The target is the dehydratase medium subunit.

Target sequence: MHASFDAPKPEIKVFHVRNAVPKDVITEILLGIEEEGLPYSVEEKDPDTALYLAYQAAEASHLGVGIGIDSSEIVLHHIKLKEDEPLFSISAQNTEENYRSIGANAARVIKRMPFKAL

Starting binder sequence: GLRAIKREMRKVEAVVAAVGTAEARQFLRDLKKLVREMLGNGRSADEIVRVLKFAKIVFEEMLERVRQ

Modelled complex:
Amino acid sequence: MHASFDAPKPEIKVFHVRNAVPKDVITEILLGIEEEGLPYSVEEKDPDTALYLAYQAAEASHLGVGIGIDSSEIVLHHIKLKEDEPLFSISAQNTEENYRSIGANAARVIKRMPFKAL
Amino acid sequence: GLRAIKREMRKVEAVVAAVGTAEARQFLRDLKKLVREMLGNGRSADEIVRVLKFAKIVFEEMLERVRQ
């Protein structure tokens, strides 16, 4: 392993509990980020709450933006917010449009663009 | 509820006025549209207030850049 793989990368972090949601849900979220043109990484995690994972993802992100996913919720967080007051939270059982939109909103936090309504 | 949203929006509007740029005014218009859409979608006042608090942080950053 060389330093460039361990070096901070300016990317949005997506943490999800193993097997919590269908892969298509994660794919739609990532497509939302990708359509807005921001880099991201995805990491599978042991069971925890979406809120906790979102905040941990935001802390790990040098862009300060994280998404956490468990079987019940998808949470978008930012490091400047209080840990228990995330920016957006939606049900993990949702529409394709809302998965795309919360992903896009993660990028729009960085771009200062207006958020999509969820 | 609605009182809390109005209170937070007034704080945001004050910062936008201080920024004084066309960019800030346009972003405020877009933010107001978003709040109306969130209300129409049944989002809670708490959810909307969190969005407004984050927006205020963004406007405060704009203000700091203008004053430098």
């Amino acid at each position: 392993m060389h330093a460039s793989f361990d070096a901070p990368k300016p990317e949005i972090k997506v943490f999800h509990v193993r097997n919590a949601v269908p892969k298509d849900v994660i794919t739609e979220i990532l497509l939302g980020i990708e359509e807005e043109g921001l880099p991201y990484s995805v990491e599978e995690k042991d069971p925890d709450t979406a809120l906790y994972l979102a905040y941990q993802a935001a802390e790990a992100s040098h862009l300060g933006v994280g998404i956490g996913i468990d079987s019940s919720e998808i949470v978008l967080h930012h490091i400047k917010l209080k840990e228990d007051e995330p920016l957006f939270s939606i049900s993990a059982q949702n529409t394709e449009e809302n998965y795309r939109s919360i992903g896009a909103n993660a990028a729009r936090v960085i771009k200062r663009m207006p958020f999509k309504a969820l | 509820g609605l009182r809390a949203i109005k209170r937070e929006m007034r704080k945001v509007e004050a910062v936008v006025a201080a920024v004084g740029t066309a960019e800030a005014r346009q972003f405020l218009r877009d933010l107001k549209k978003l709040v109306r859409e969130m209300l129409g979608n049944g989002r809670s006042a708490d959810e909307i207030v969190r969005v407004l608090k984050f927006a205020k942080i963004v406007f405060e950053e704009m203000l700091e850049r203008v004053r430098q």

All structures and binding outcomes described here are computed predictions, not measurements.

## Design 1: Arg43 to Tyr

The binder's Arg43, a loop residue that rests against the target's Leu118, becomes Tyr. This design is expected to be a weaker binder than the start, and the swap is dropped. No reliable bound arrangement emerges, so the cause is uncertain, but a rigid ring may fit this site less well than a flexible, charged chain.

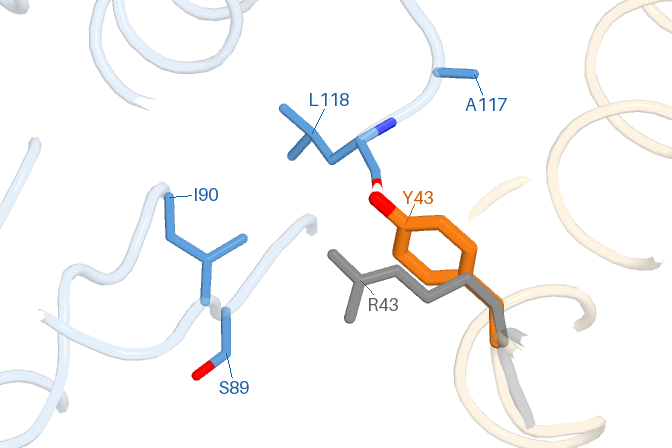
Arg43 to Tyr, overlaid on the earlier pose, with the old side chain in gray, the new one in orange, and target residues Ser89, Ile90, Ala117 and Leu118 in blue. Each close-up shows one of several predicted models, with close polar atoms joined by dashes; the text goes by what most predictions agree on, which may be fewer bonds.

## Design 2: Arg50 to Ala

On binder helix 3, Arg50 lies against the target's Glu85 and hydrogen-bonds to the backbone of its Pro86. With Ala here, a weaker binder than the start is expected. The complex cannot be modelled with confidence, though a methyl group has no way to replace a side-chain hydrogen bond.

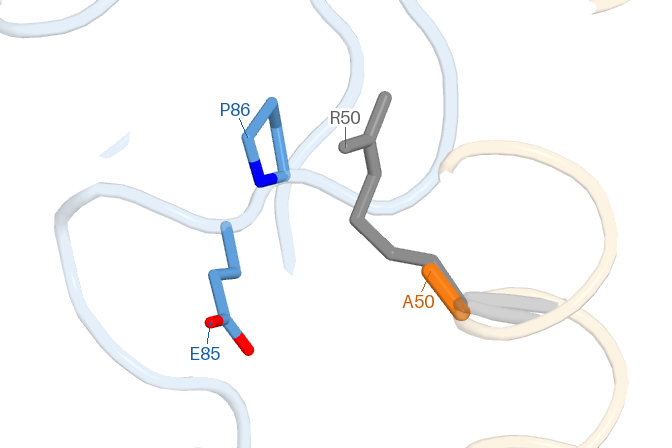
Arg50 to Ala, overlaid on the earlier pose, beside target Glu85 and Pro86.

## Design 3: Glu37 to Trp

Trp replaces Glu37, which touches the target's Ala117 from binder helix 2. The result is expected to be a much weaker binder than the start. Its placement on the target is unresolved; the indole may be too bulky for this contact.

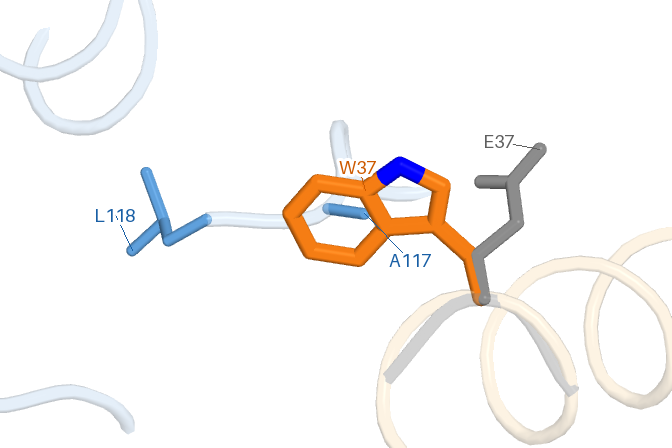
Glu37 to Trp, overlaid on the earlier pose, near target Ala117 and Leu118.

## Design 4: Arg43 to Leu

The binder's Arg43, in contact with target Leu118, is swapped for Leu. Relative to the start, this is expected to be a weaker binder. There is no dependable model of its contacts, but the outcome suggests that hydrophobicity alone cannot replace what Arg supplies.

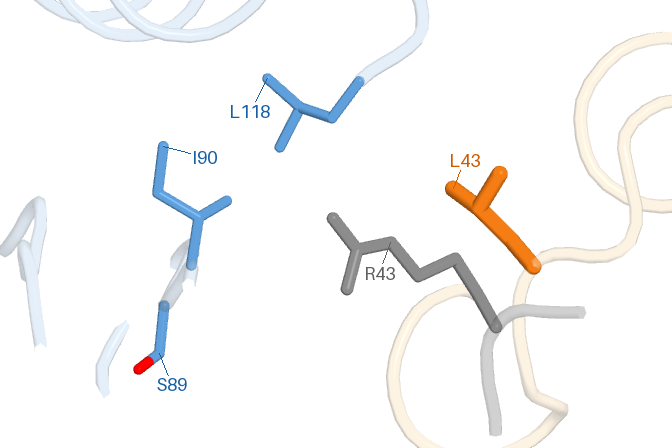
Arg43 to Leu, with target Ser89, Ile90 and Leu118.

## Design 5: Glu37 to Arg

This swap reverses the charge of binder Glu37, next to the target's Ala117. The design is expected to be a weaker binder than the start, and its bound position is uncertain. One possible reason is that added positive charge suits a target loop bearing Arg112 and Lys116 poorly.

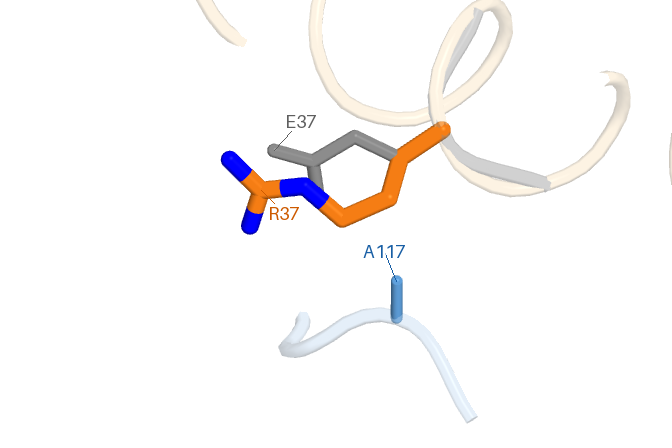
Glu37 to Arg, overlaid on the earlier pose, beside target Ala117.

## Design 6: Met38 to Trp

Met38, on binder helix 2, only grazes the target's Phe88. Changing it to Trp is expected to give a weaker binder than the start. No trustworthy complex is predicted, perhaps because the space beside Phe88 accepts a pliable chain more easily than a broad ring system.

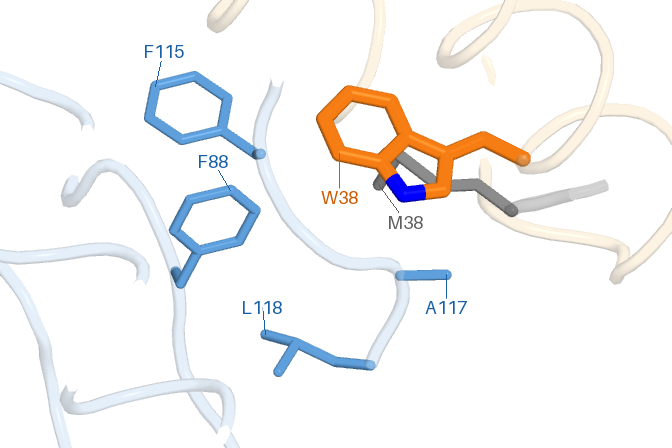
Met38 to Trp, with target Phe88, Phe115, Ala117 and Leu118.

## Design 7: Arg43 to Trp

Trp takes the place of binder Arg43, the loop residue lying against target Leu118. A much weaker binder than the start is expected, with no well-defined docking. Tyr, Leu and Trp all fall short here, which suggests that Arg's charge or flexible hydrogen-bonding reach matters.

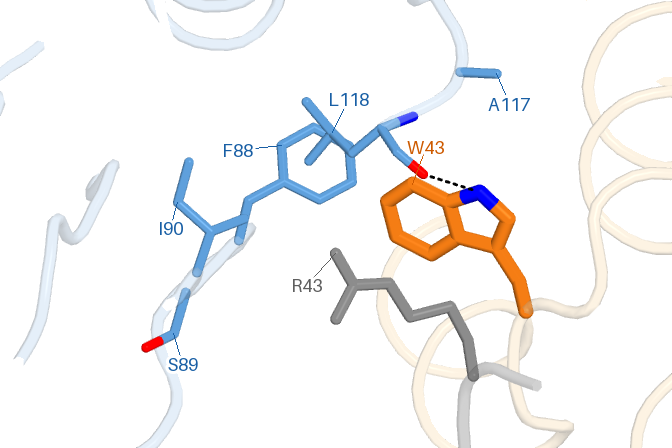
Arg43 to Trp, with target Phe88, Ser89, Ile90, Ala117 and Leu118.

## Design 8: Arg50 to Phe

The binder's Arg50, which contacts target Glu85 and hydrogen-bonds to the Pro86 backbone, becomes Phe. This design is expected to be a much weaker binder than the start, which is still the best design so far. Its contacts cannot be assigned reliably, but Phe plausibly adds bulk where a hydrogen-bond donor is needed.

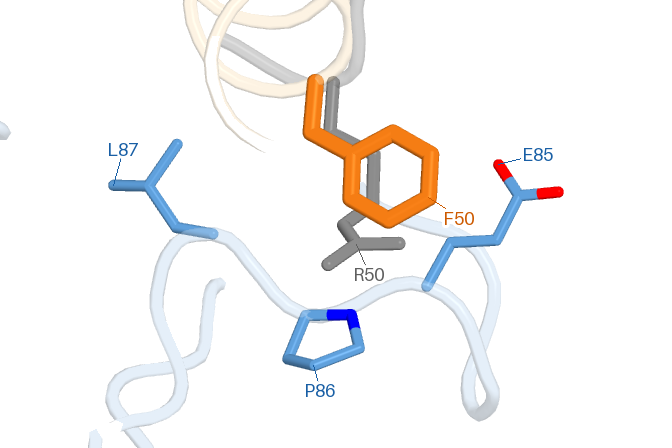
Arg50 to Phe, beside target Glu85, Pro86 and Leu87.

## Design 9: Arg65 to Glu

Arg65, near the end of binder helix 3, has no consistent contact with the target. With Glu in its place, the design is expected to be a much stronger binder and becomes the best design so far. Glu65 forms a salt bridge with the target's Arg112, which already pairs with binder Glu61. The swap probably turns an unfavorable meeting of like charges into an attraction. Elsewhere, binder Arg50 settles against target Pro86, while binder Val51 loses touch with target Phe115.

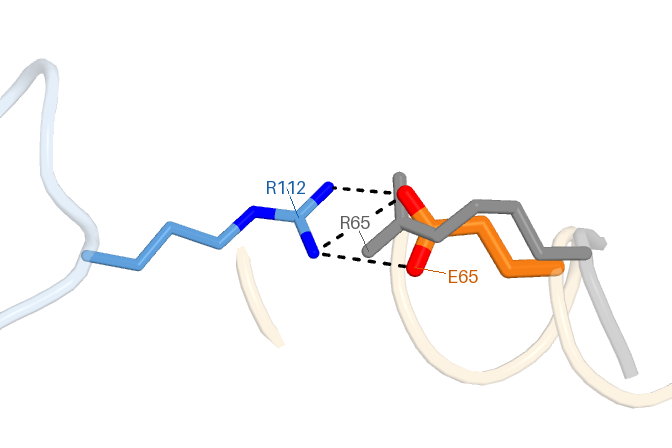
Arg65 to Glu, with target Arg112.

## Design 10: Phe54 to Trp

Phe54, on binder helix 3, nestles among the target's His78, Leu81, Leu87, Val109 and Phe115. Enlarging it to Trp is expected to make a much weaker binder than design 9. Trp keeps Leu87, Val109 and Phe115 but loses His78 and Leu81. The binder's Glu37 also leaves target Ala117, and its Glu61 no longer pairs with target Arg112. New contacts, from binder Val51 to target Phe115 and binder Met62 to target Arg112, do not compensate. The larger ring appears to shift the whole interface.

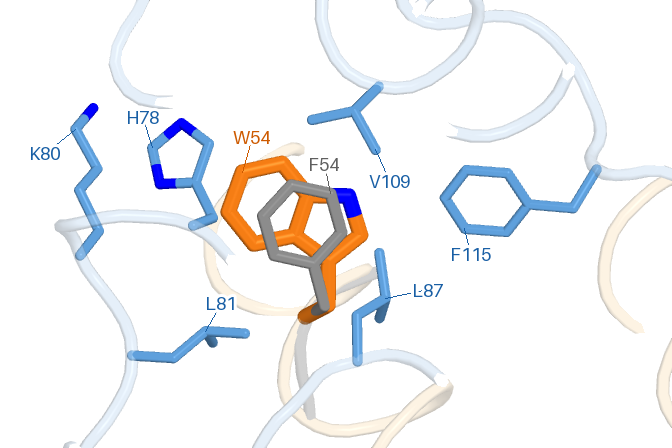
Phe54 to Trp, among target His78, Lys80, Leu81, Leu87, Val109 and Phe115.

## Design 11: Phe54 to Gln

Gln replaces binder Phe54 in the largely hydrophobic target pocket around Leu81, Leu87 and Val109. Compared with design 9, a much weaker binder is expected. The prediction settles on no clear complex, and a polar amide probably makes a poor substitute for the ring's nonpolar surface.

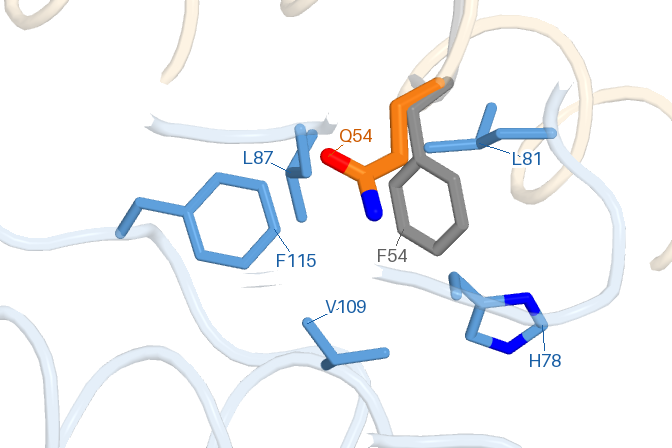
Phe54 to Gln, overlaid on the earlier pose, among target His78, Leu81, Leu87, Val109 and Phe115.

## Design 12: Phe54 to Tyr

This swap adds a hydroxyl to binder Phe54, whose ring meets target His78, Leu81, Leu87, Val109 and Phe115. The design is expected to be a weaker binder than design 9. Tyr touches the same residues, so the contacts do not explain the difference, although burying a hydroxyl may carry a cost.

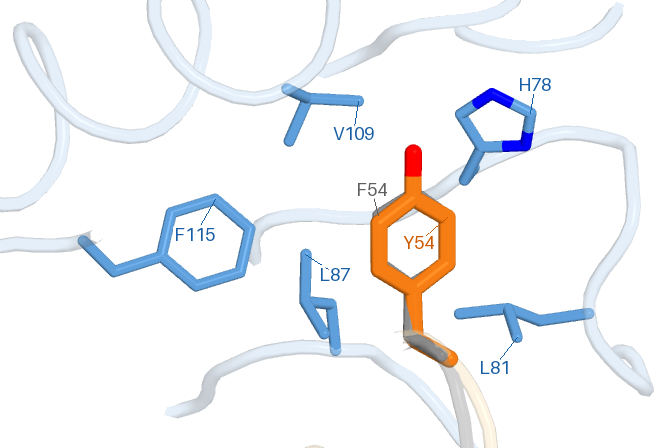
Phe54 to Tyr, among target His78, Leu81, Leu87, Val109 and Phe115.

## Design 13: Arg50 to Gly

In design 9, binder Arg50 lies against target Glu85 and Pro86 and hydrogen-bonds to the latter's backbone. The Gly variant is expected to be a much weaker binder, and it cannot be placed reliably on the target. Gly removes the side chain entirely and may also destabilize helix 3.

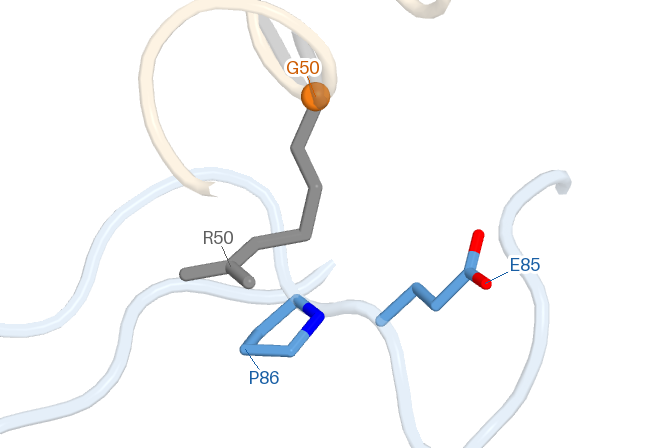
Arg50 to Gly, overlaid on the earlier pose, beside target Glu85 and Pro86.

## Design 14: Arg50 to Asn

Asn replaces binder Arg50 at its contact with target Glu85 and Pro86. Expected to be a stronger binder than design 9, this becomes the best design so far. Asn50 keeps the Glu85 contact and the hydrogen bond to the Pro86 backbone, though it no longer rests against Pro86. Binder Lys53 gains a salt bridge with target Glu85, and binder Ile57 meets target Lys80. Unlike Ala, Phe or Gly, Asn has a side-chain donor, and its compactness may let the helix sit closer than Arg does.

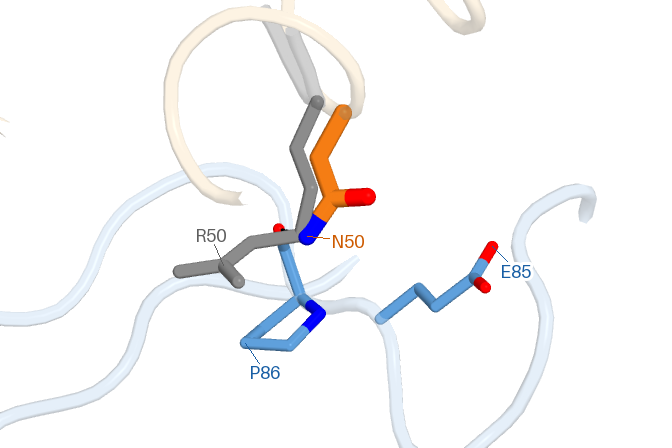
Arg50 to Asn, beside target Glu85 and Pro86.

## Design 15: Asp46 to Gln

Asp46, early in binder helix 3, makes no lasting target contact and is swapped for Gln. The design is expected to be a stronger binder than design 14, and the swap is carried forward. Gln46 only brushes the target's Glu85, so the gain may owe more to removing a negative charge near that acid than to direct contact.

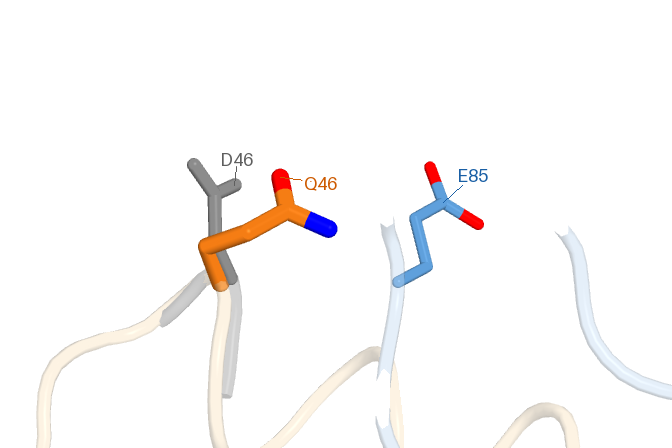
Asp46 to Gln, with target Glu85.

## Design 16: Ala55 to Lys

Lys replaces Ala55, a residue of binder helix 3 with no regular partner on the target. A much weaker binder than design 15 is expected. No credible bound model is available to explain this, but a long, charged chain might disturb the packing of the binder's own helices.

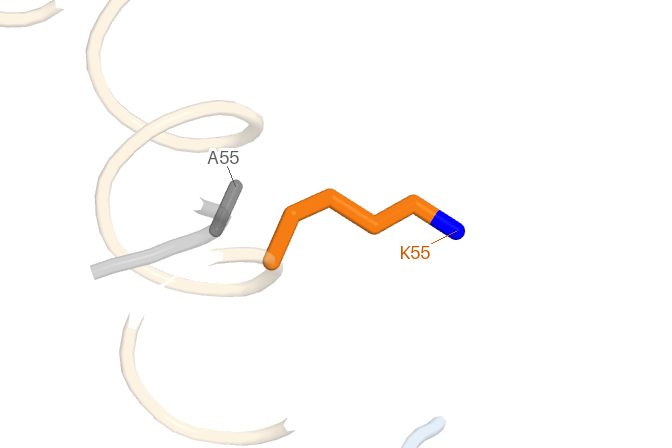
Ala55 to Lys, with no target residue near enough to be drawn.

## Design 17: Glu65 to Asp

The binder's Glu65, salt-bridged to target Arg112, is shortened to Asp. This design is expected to be a weaker binder than design 15. Asp65 has no persistent target contact, suggesting that the acid needs Glu's extra methylene to reach Arg112.

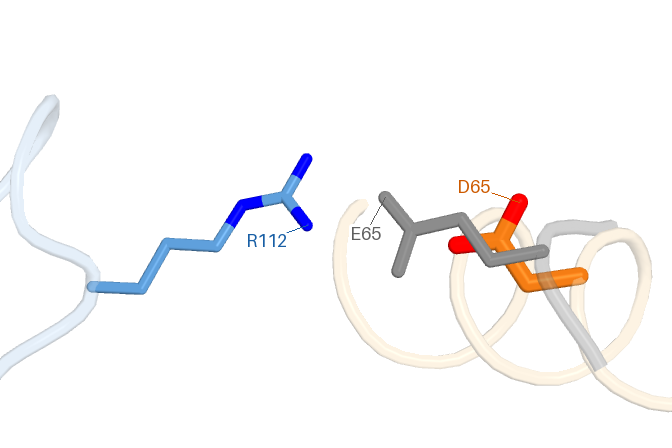
Glu65 to Asp, with target Arg112.

## Design 18: Phe27 to Met

In design 15, Phe27 of binder helix 2 makes only glancing contact with target Arg112, Met113 and Pro114. Swapping it for Met is expected to yield a stronger binder, now the best design so far. Met27 lightly touches Arg112, and farther along the helix, binder Asn41 gains a hydrogen bond to the backbone of target Leu118. The local contacts explain little, but a more flexible side chain may let helix 2 seat better.

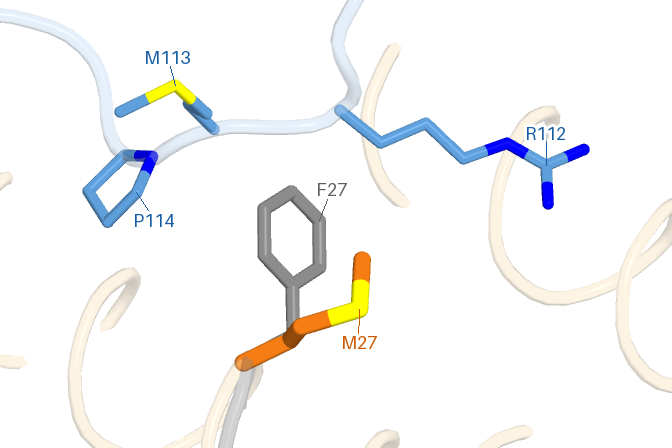
Phe27 to Met, near target Arg112, Met113 and Pro114.

## Design 19: Val51 to Phe

Val51, on binder helix 3, sits against the target's Phe88. With Phe at this position, the design is expected to be a much weaker binder than design 18. The ring keeps Phe88 and also reaches target Leu87 and Phe115. However, binder Met38 loses Phe88, and binder Asn41 loses both its packing and its hydrogen bond with target Leu118. The added bulk probably wedges helix 2 away from the target.

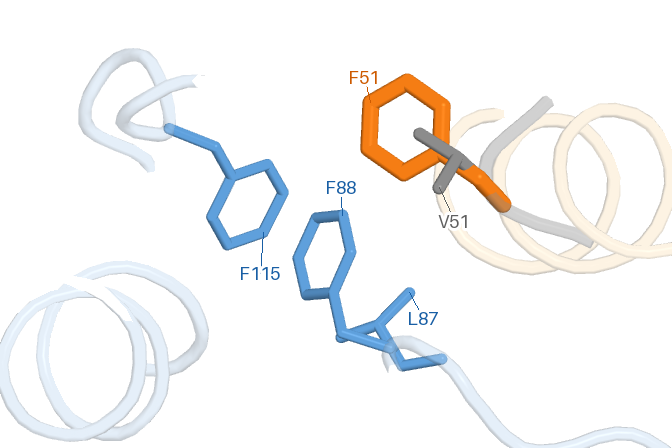
Val51 to Phe, with target Leu87, Phe88 and Phe115.

## Overall design and target preferences

Design 18 is the best overall and is expected to be a much stronger binder than the start. It carries Phe27 to Met, Asp46 to Gln, Arg50 to Asn and Arg65 to Glu.

Final binder sequence: GLRAIKREMRKVEAVVAAVGTAEARQMLRDLKKLVREMLGNGRSAQEIVNVLKFAKIVFEEMLEEVRQ

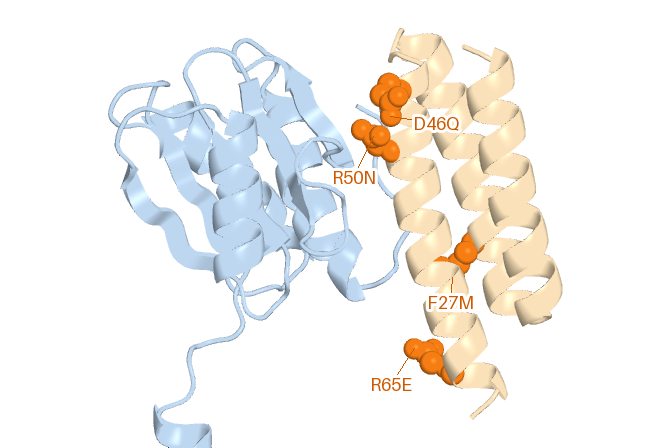
The final complex, with the target in pale blue, the binder in pale orange, and side chains that differ from the start as orange spheres.

The predictions favor a closely fitted hydrophobic center, with binder Phe54 among target His78, Leu81, Leu87, Val109 and Phe115, and binder Val51 and Met38 against target Phe88. On binder helix 2, Asp30, Leu34 and Glu37 follow the target loop at Pro114, Phe115 and Ala117, and Met is preferred to Phe at position 27.

Around this center, they favor polar side chains of suitable charge and length. Binder Glu61 pairs with target Lys80 and Arg112, flanked by nonpolar contacts from binder Ile57 and Val58, and position 65 does best with an acid long enough to reach Arg112. Near target Glu85, the favored binder has Lys53 as a salt-bridge partner and neutral Gln at position 46. Binder Asn50, Arg43 and Asn41 hydrogen-bond to the target backbone at Pro86, Ser89 and Leu118, respectively.

The predictions argue against aromatic bulk at binder positions 37, 38, 43, 50 and 51, a larger or more polar residue at 54, and long, positively charged side chains at 37 or 55. They also disfavor a nonpolar replacement for Arg43 and the loss of a side-chain hydrogen-bond donor at position 50.